A helix-borne tryptophan, set among arginines and near a glycine-proline loop, marks this site on the bacterial S-adenosylmethionine tRNA ribosyltransferase. The design directed at it is a 63-residue minibinder. All structures and effects described here come from computation, and none from experiment.

Target sequence: MSEKRLREAILRLACERAPGKTICPSDAARAVGGDDWRDLMEAARDIARDLARAGDVEIMQRGEVIDPEAQWRGPIRIRARPR

Starting binder: PNYDEMSFKELKKELGPKYMEDFDAQLDSMKDMAEFRGLSEKEFKRAFVKRFLDMLEIASKYQ

Co-folded model of the target and the binder:
């Protein structure tokens, strides 16, 4: 499975949303893996963290931007960072 | 997930205040997806409940 495909899917899906709107990591996992999306979820969350570290996206939880270095519990959302 | 045992309305009532933001965000994003266009309101709500419960299950396993 290609890390590149997940990264590209996250960026494309997040950037296609209107400003301020979010995607779920499973949206990218489903786009790449179809019915096998659950197998890609750990990678999708890890890649979202990497993209947030690079400044390309923001990780959201409960309506707030959270630190990409923190230990997350529960669902997260991803938002394209304005540039 | 028990889609026949939990309706959209019941799911909404079971969520705490903080999960309502996730609920609203996923609802908004699913409305934009071509995959779900053309579904009846009932069918859309069933698909939503399935996806939301699946997401909660997965998220609980990784944190």
């Amino acid at each position: 499975m290609s890390e590149k495909r997940l990264r590209e899917a996250i960026l494309r899906l997040a950037c296609e949303r209107a400003p301020g709107k979010t995607i779920c990591p499973s949206d990218a996992a489903r786009a790449v893996g179809g019915d096998d999306w659950r197998d890609l979820m750990e990678a999708a969350r890890d890649i979202a963290r990497d993209l947030a570290r690079a400044g390309d996206v923001e990780i959201m939880q409960r309506g707030e931007v959270i630190d990409p270095e923190a230990q997350w519990r529960g669902p997260i959302r991803i938002r394209a960072r304005p540039r | 997930p028990n889609y026949d045992e939990m309706s959209f309305k019941e799911l909404k009532k079971e969520l705490g205040p903080k999960y309502m933001e996730d609920f609203d965000a996923q609802l908004d994003s699913m409305k934009d997806m071509a995959e779900f266009r053309g579904l009846s309101e009932k069918e859309f709500k069933r698909a939503f409940v399935k996806r939301f419960l699946d997401m909660l299950e997965i998220a609980s396993k990784y944190q």

The binder's second helix faces the target's Arg17, Lys21, Arg62 and Arg77, while its third lies across Trp37, Arg38, Met41 and Pro75. Each candidate makes one substitution in the parent, meaning the best binder so far.

The first candidate changes Asp22 to Leu in the second helix, where the aspartate only grazes the target's Pro75 and Arg77. Predicted affinity decreases sharply. The variant cannot be placed reliably on the target, a larger effect than those faint contacts explain.

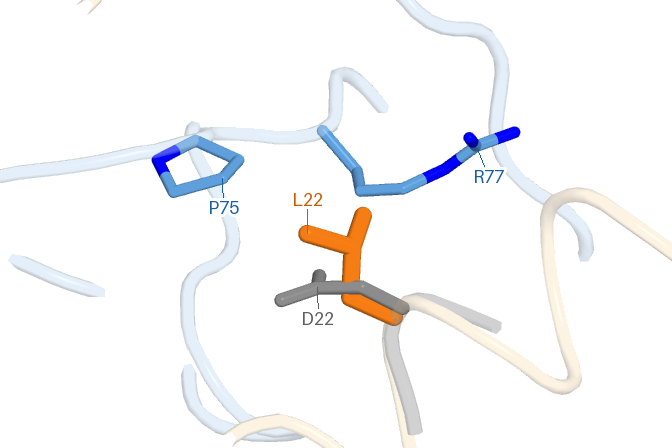
Asp22 to Leu near target Pro75 and Arg77, with the old side chain gray, the new one orange and target residues blue. Here and below, any dashes link polar atoms that lie close in one sampled model; the text counts only contacts that most of the models share.

Lys18 to Trp replaces a loop residue that sits close to a like charge, the target's Arg62. The substitution is predicted to be harmless but brings no gain, and the parent stays. The tryptophan makes a backbone hydrogen bond with Arg62, and binder Gln26 gains a hydrogen bond to target Arg77. The original repulsion may cost little in a flexible loop.

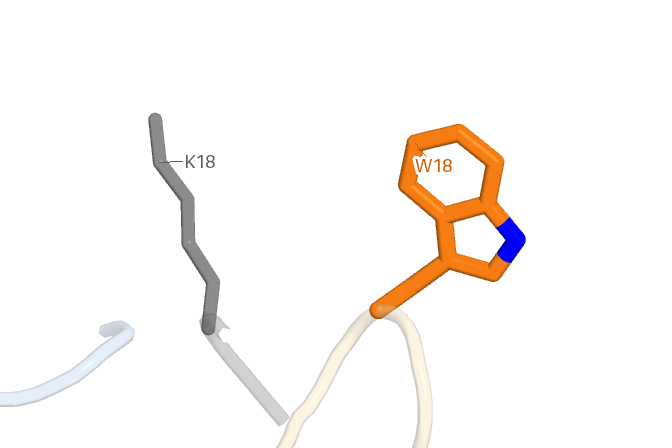
Lys18 to Trp, with no target residue near enough to be drawn.

In the second helix, Ser29 to Trp enlarges a side chain that lightly brushes the target's Arg17, Thr22 and Arg77. The modelled interaction gets weaker. No dependable binding geometry emerges, perhaps because the indole ring needs more room than these neighbours leave.

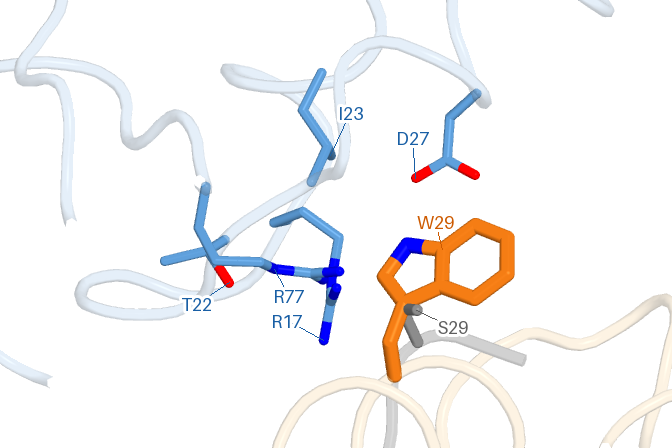
Ser29 to Trp among target Arg17, Thr22, Ile23, Asp27 and Arg77.

A turn earlier, Gln26 to Asp alters a residue in marginal contact with the target's Arg77. Predicted affinity is essentially unchanged, and the substitution is not kept. The aspartate does form a salt bridge with Arg77, but the cost of drawing both charges away from water may cancel the benefit.

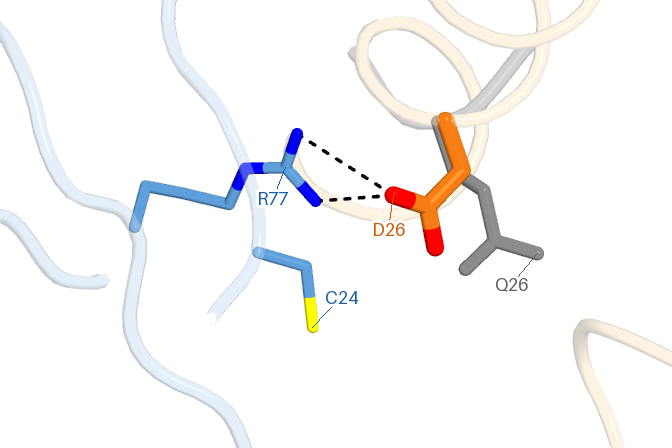
Gln26 to Asp beside target Cys24 and Arg77.

Asp54 to Pro falls in the third helix, where the aspartate rests against the target's Trp37 and pairs with its Arg38. This is predicted to be very harmful, and the complex has no trustworthy arrangement. Proline removes the charge and lacks the backbone amide hydrogen that a helix uses, so either loss could be responsible.

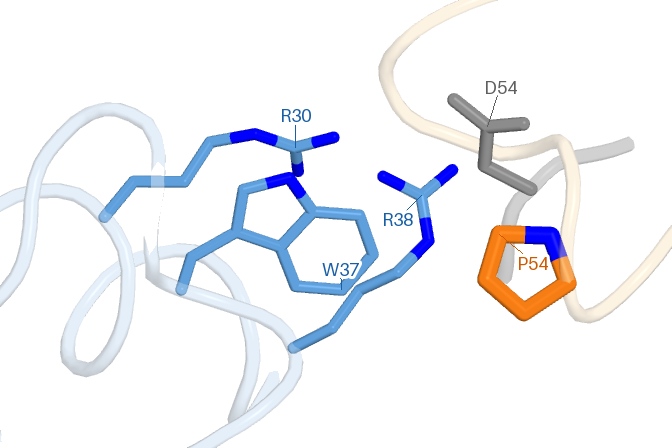
Asp54 to Pro with target Arg30, Trp37 and Arg38.

Ser29 to Ala takes the hydroxyl off the serine bordering target Arg17, Thr22 and Arg77. Predicted affinity increases greatly, and this candidate becomes the parent. Alanine touches the same neighbours just as lightly, but binder Tyr19 now settles against target Gln61 and Arg62, and binder Glu21 against target Gly63. Alanine favours helices and has no polar side chain to shield from water, so it plausibly helps the whole segment seat better.

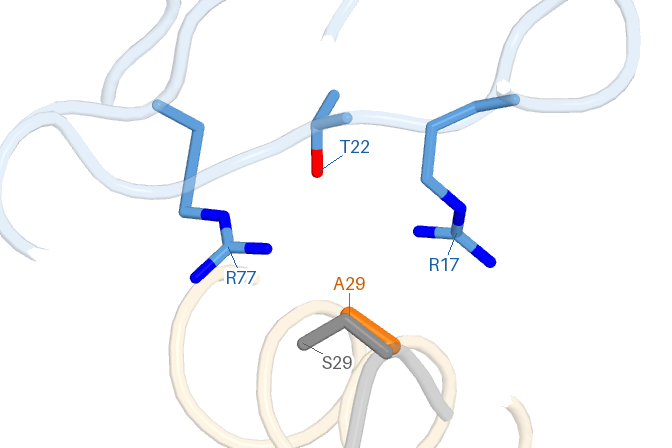
Ser29 to Ala facing target Arg17, Thr22 and Arg77.

In the binder's tail, Tyr62 to Arg replaces a ring that lies against the target's Glu42 and Arg45 and hydrogen-bonds to the Glu42 backbone. The modelled interaction gets much weaker. The arginine makes a salt bridge with Glu42 but also brings its charge up against Arg45, and binder Tyr19 loses target Gln61 and Arg62. A neutral ring probably suits this patch of mixed charge better.

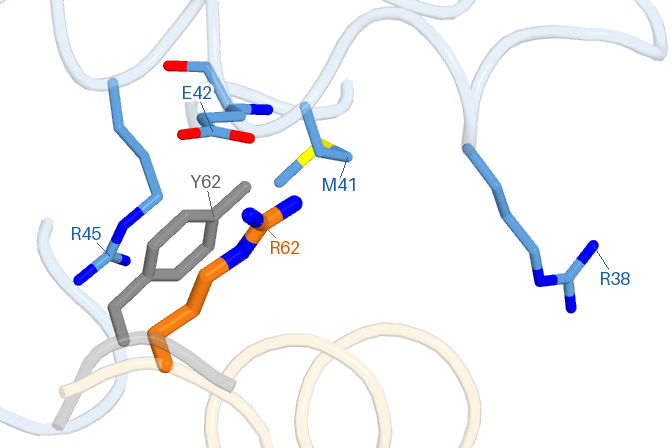
Tyr62 to Arg alongside target Arg38, Met41, Glu42 and Arg45.

Gln26 to His puts a ring where the glutamine skims target Arg77. Predicted affinity decreases. Histidine engages that arginine no more closely, and although contacts appear elsewhere, binder Tyr19 and Glu21 give up their recently gained packing on the target loop from Gln61 to Gly63. That loss may outweigh the additions.

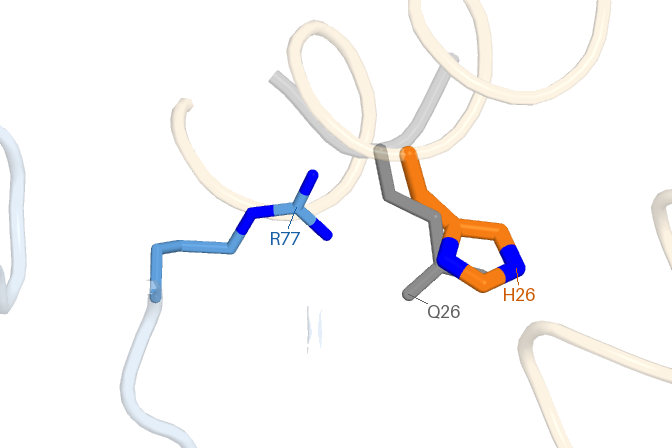
Gln26 to His next to target Arg77.

The next candidate changes Ala29 to Lys, at the edge of contact with the target's Arg17, Thr22 and Arg77. It is predicted to be highly harmful, leaving the binder without a convincing placement. A long cation between arginines likely suffers both crowding and repulsion. Together with the tryptophan result, this suggests a position that needs to stay small.

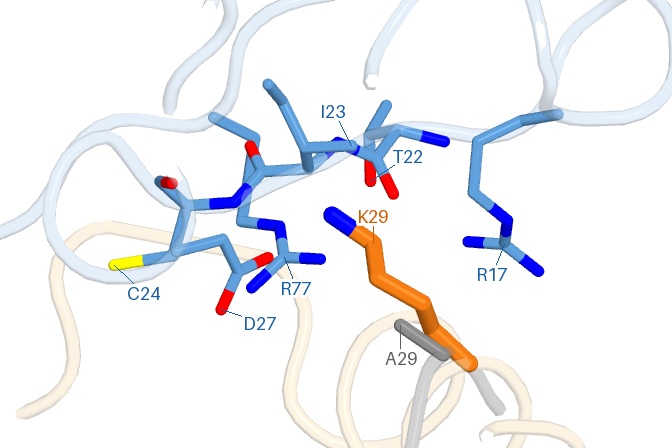
Ala29 to Lys amid target residues including Arg17, Thr22, Asp27 and Arg77.

Leu56 to Ala shortens a third-helix side chain that leans on the target's Pro75. A large decrease in predicted affinity follows, and the binding mode becomes uncertain. Alanine presumably cannot reach the nonpolar proline ring, and the leucine may also support the binder's own fold.

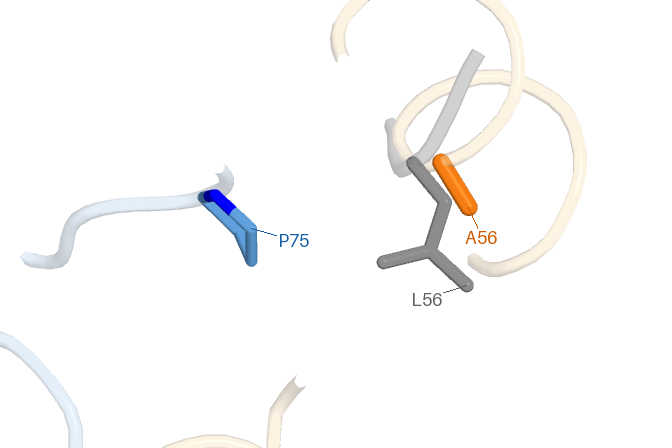
Leu56 to Ala opposite target Pro75.

Asp32 to Tyr exchanges a second-helix acid that forms a salt bridge with target Arg17. The modelled interaction becomes far weaker. Tyrosine finds no lasting partner, while binder Tyr19 loses target Gln61 and Arg62, and binder Asp22 loses a hydrogen bond to the Arg62 backbone. The salt bridge may therefore help position the entire helix.

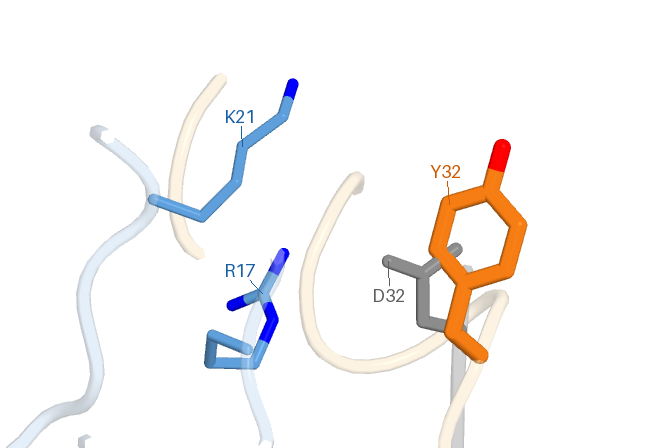
Asp32 to Tyr near target Arg17 and Lys21.

Gln26 to Asp now comes up in the parent carrying Ala29, where the glutamine still scarcely reaches target Arg77. Here the substitution is predicted to be harmful. The salt bridge to Arg77 forms again, and binder Arg51 gains one with target Asp27, but binder Tyr19 and Glu21 lose the same loop packing as with histidine. The starting design lacks that packing, which could explain why the identical change costs nothing there.

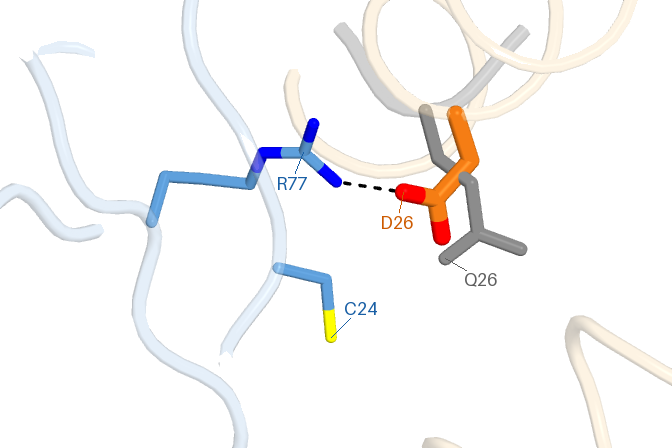
Gln26 to Asp shown with target Cys24 and Arg77.

Early in the second helix, Glu21 to Pro replaces a residue nestled against the target's Arg62 and Gly63. Predicted affinity decreases steeply, with no well-defined complex to inspect. Proline has neither the reach nor the charge of glutamate, and it may distort the local backbone as well.

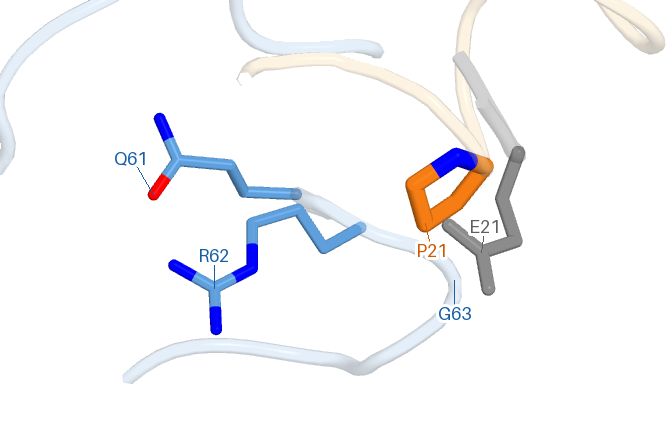
Glu21 to Pro by target Gln61, Arg62 and Gly63.

Ala59 to Gly removes a third-helix methyl group that sits against the target's Gly74 and Pro75. The modelled interaction gets stronger, and Gly59 joins Ala29 in the parent. The glycine backbone hydrogen-bonds directly to the backbone of Gly74. Binder Tyr19 also reaches Gly74, binder Met55 meets target Cys24, and binder Arg51 pairs with target Asp27, although some packing on target Pro75 and Arg38 is lost. Glycine usually costs helix stability, but a closer approach of the two backbones seems to repay it here.

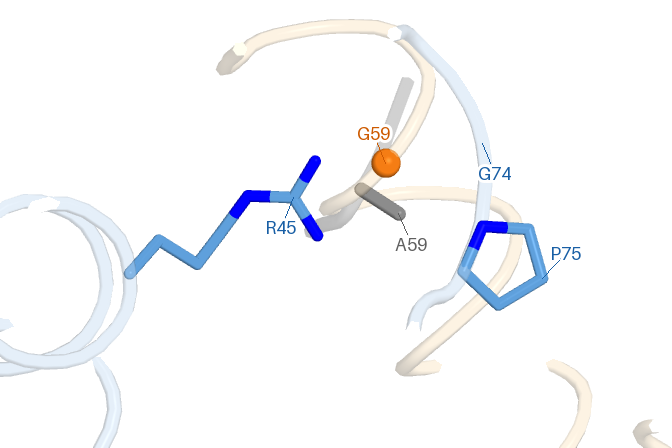
Ala59 to Gly with target Arg45, Gly74 and Pro75.

Asp54 to Ser puts a small, neutral residue in place of the acid that contacts target Trp37 and bridges to Arg38. The change is predicted to be severely harmful, and no reliable docking results. Serine keeps the backbone amide hydrogen that proline lacks, so the two results together point to the aspartate side chain itself as important.

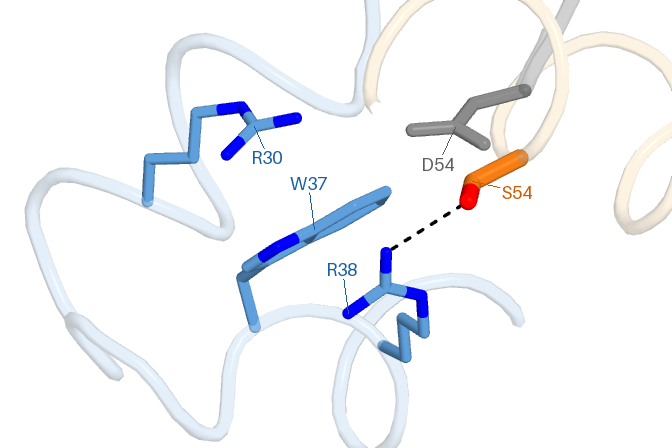
Asp54 to Ser facing target Arg30, Trp37 and Arg38.

Glu21 to Asp keeps the charge but trims a methylene from the side chain lying along target Arg62 and Gly63. The modelled interaction gets far weaker. Aspartate holds no consistent contact with the target, and its binder neighbours Tyr19 and Asp22 both come away from target Gln61, with Tyr19 also leaving Gly74. As with proline, insufficient reach is a likely cause, and charge alone does not appear to be enough.

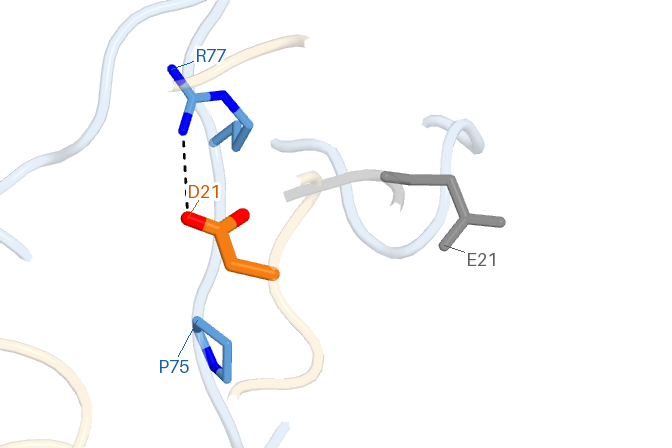
Glu21 to Asp, drawn with target Pro75 and Arg77.

Arg51 to Glu reverses a third-helix charge that pairs with the target's Asp27 while resting against the similarly positive Arg30. Predicted affinity decreases by a wide margin. The new glutamate touches target Trp37, and both it and binder Glu35 form salt bridges with Arg30. However, the Asp27 pairing is gone, and binder Met55 slips off target Ser26 and Trp37. The added charge pairs apparently fail to compensate.

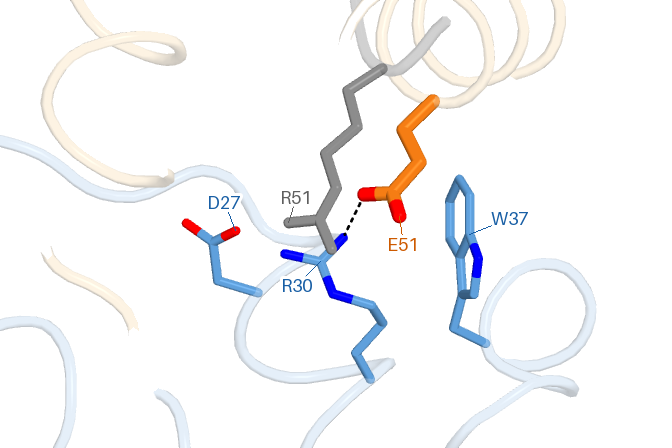
Arg51 to Glu beside target Asp27, Arg30 and Trp37.

The best design overall carries Ser29 to Ala and Ala59 to Gly. Its predicted affinity is far higher than that of the starting binder, and its interface is modelled with confidence.

Final binder: PNYDEMSFKELKKELGPKYMEDFDAQLDAMKDMAEFRGLSEKEFKRAFVKRFLDMLEIGSKYQ

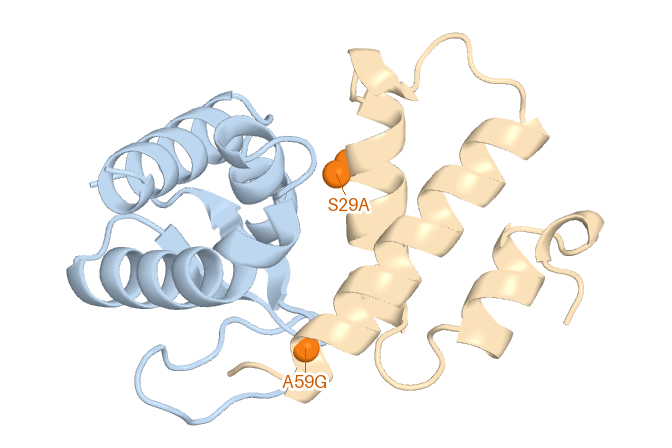
The final complex, with the target pale blue, the binder pale orange and the substituted positions, Ala29 and Gly59, as orange spheres.

Against this arginine-rich target, the predictions favour acids at particular places. Binder Asp54 pairs with target Arg38 beside Trp37, and binder Asp32 pairs with target Arg17 and Lys21, as does the untested Asp28. At the target's Gln61 to Gly63 loop, the binder does best with the full length of Glu21 and with Asp22 retained. Binder Tyr19 is never substituted, but its packing on that loop diminishes in many of the candidates predicted to be weaker.

Along the third helix and tail, the models favour a substantial nonpolar side chain at binder Leu56 against target Pro75, a neutral aromatic at binder Tyr62 across target Glu42 and Arg45, and arginine over glutamate at binder position 51. The binder's Met55 and Ile58 cover target Trp37 and Met41, though no substitution tests them. Small residues are preferred at the close approaches, with alanine at binder position 29 and glycine at 59.

The predictions argue against bulk or positive charge at position 29, proline in place of the interface acids, and shortening Glu21 or Leu56. They also give no reason to pursue a salt bridge for its own sake: new ones at binder positions 26, 51 and 62 bring no predicted gain, and where existing packing is lost along the way, the modelled interaction gets weaker.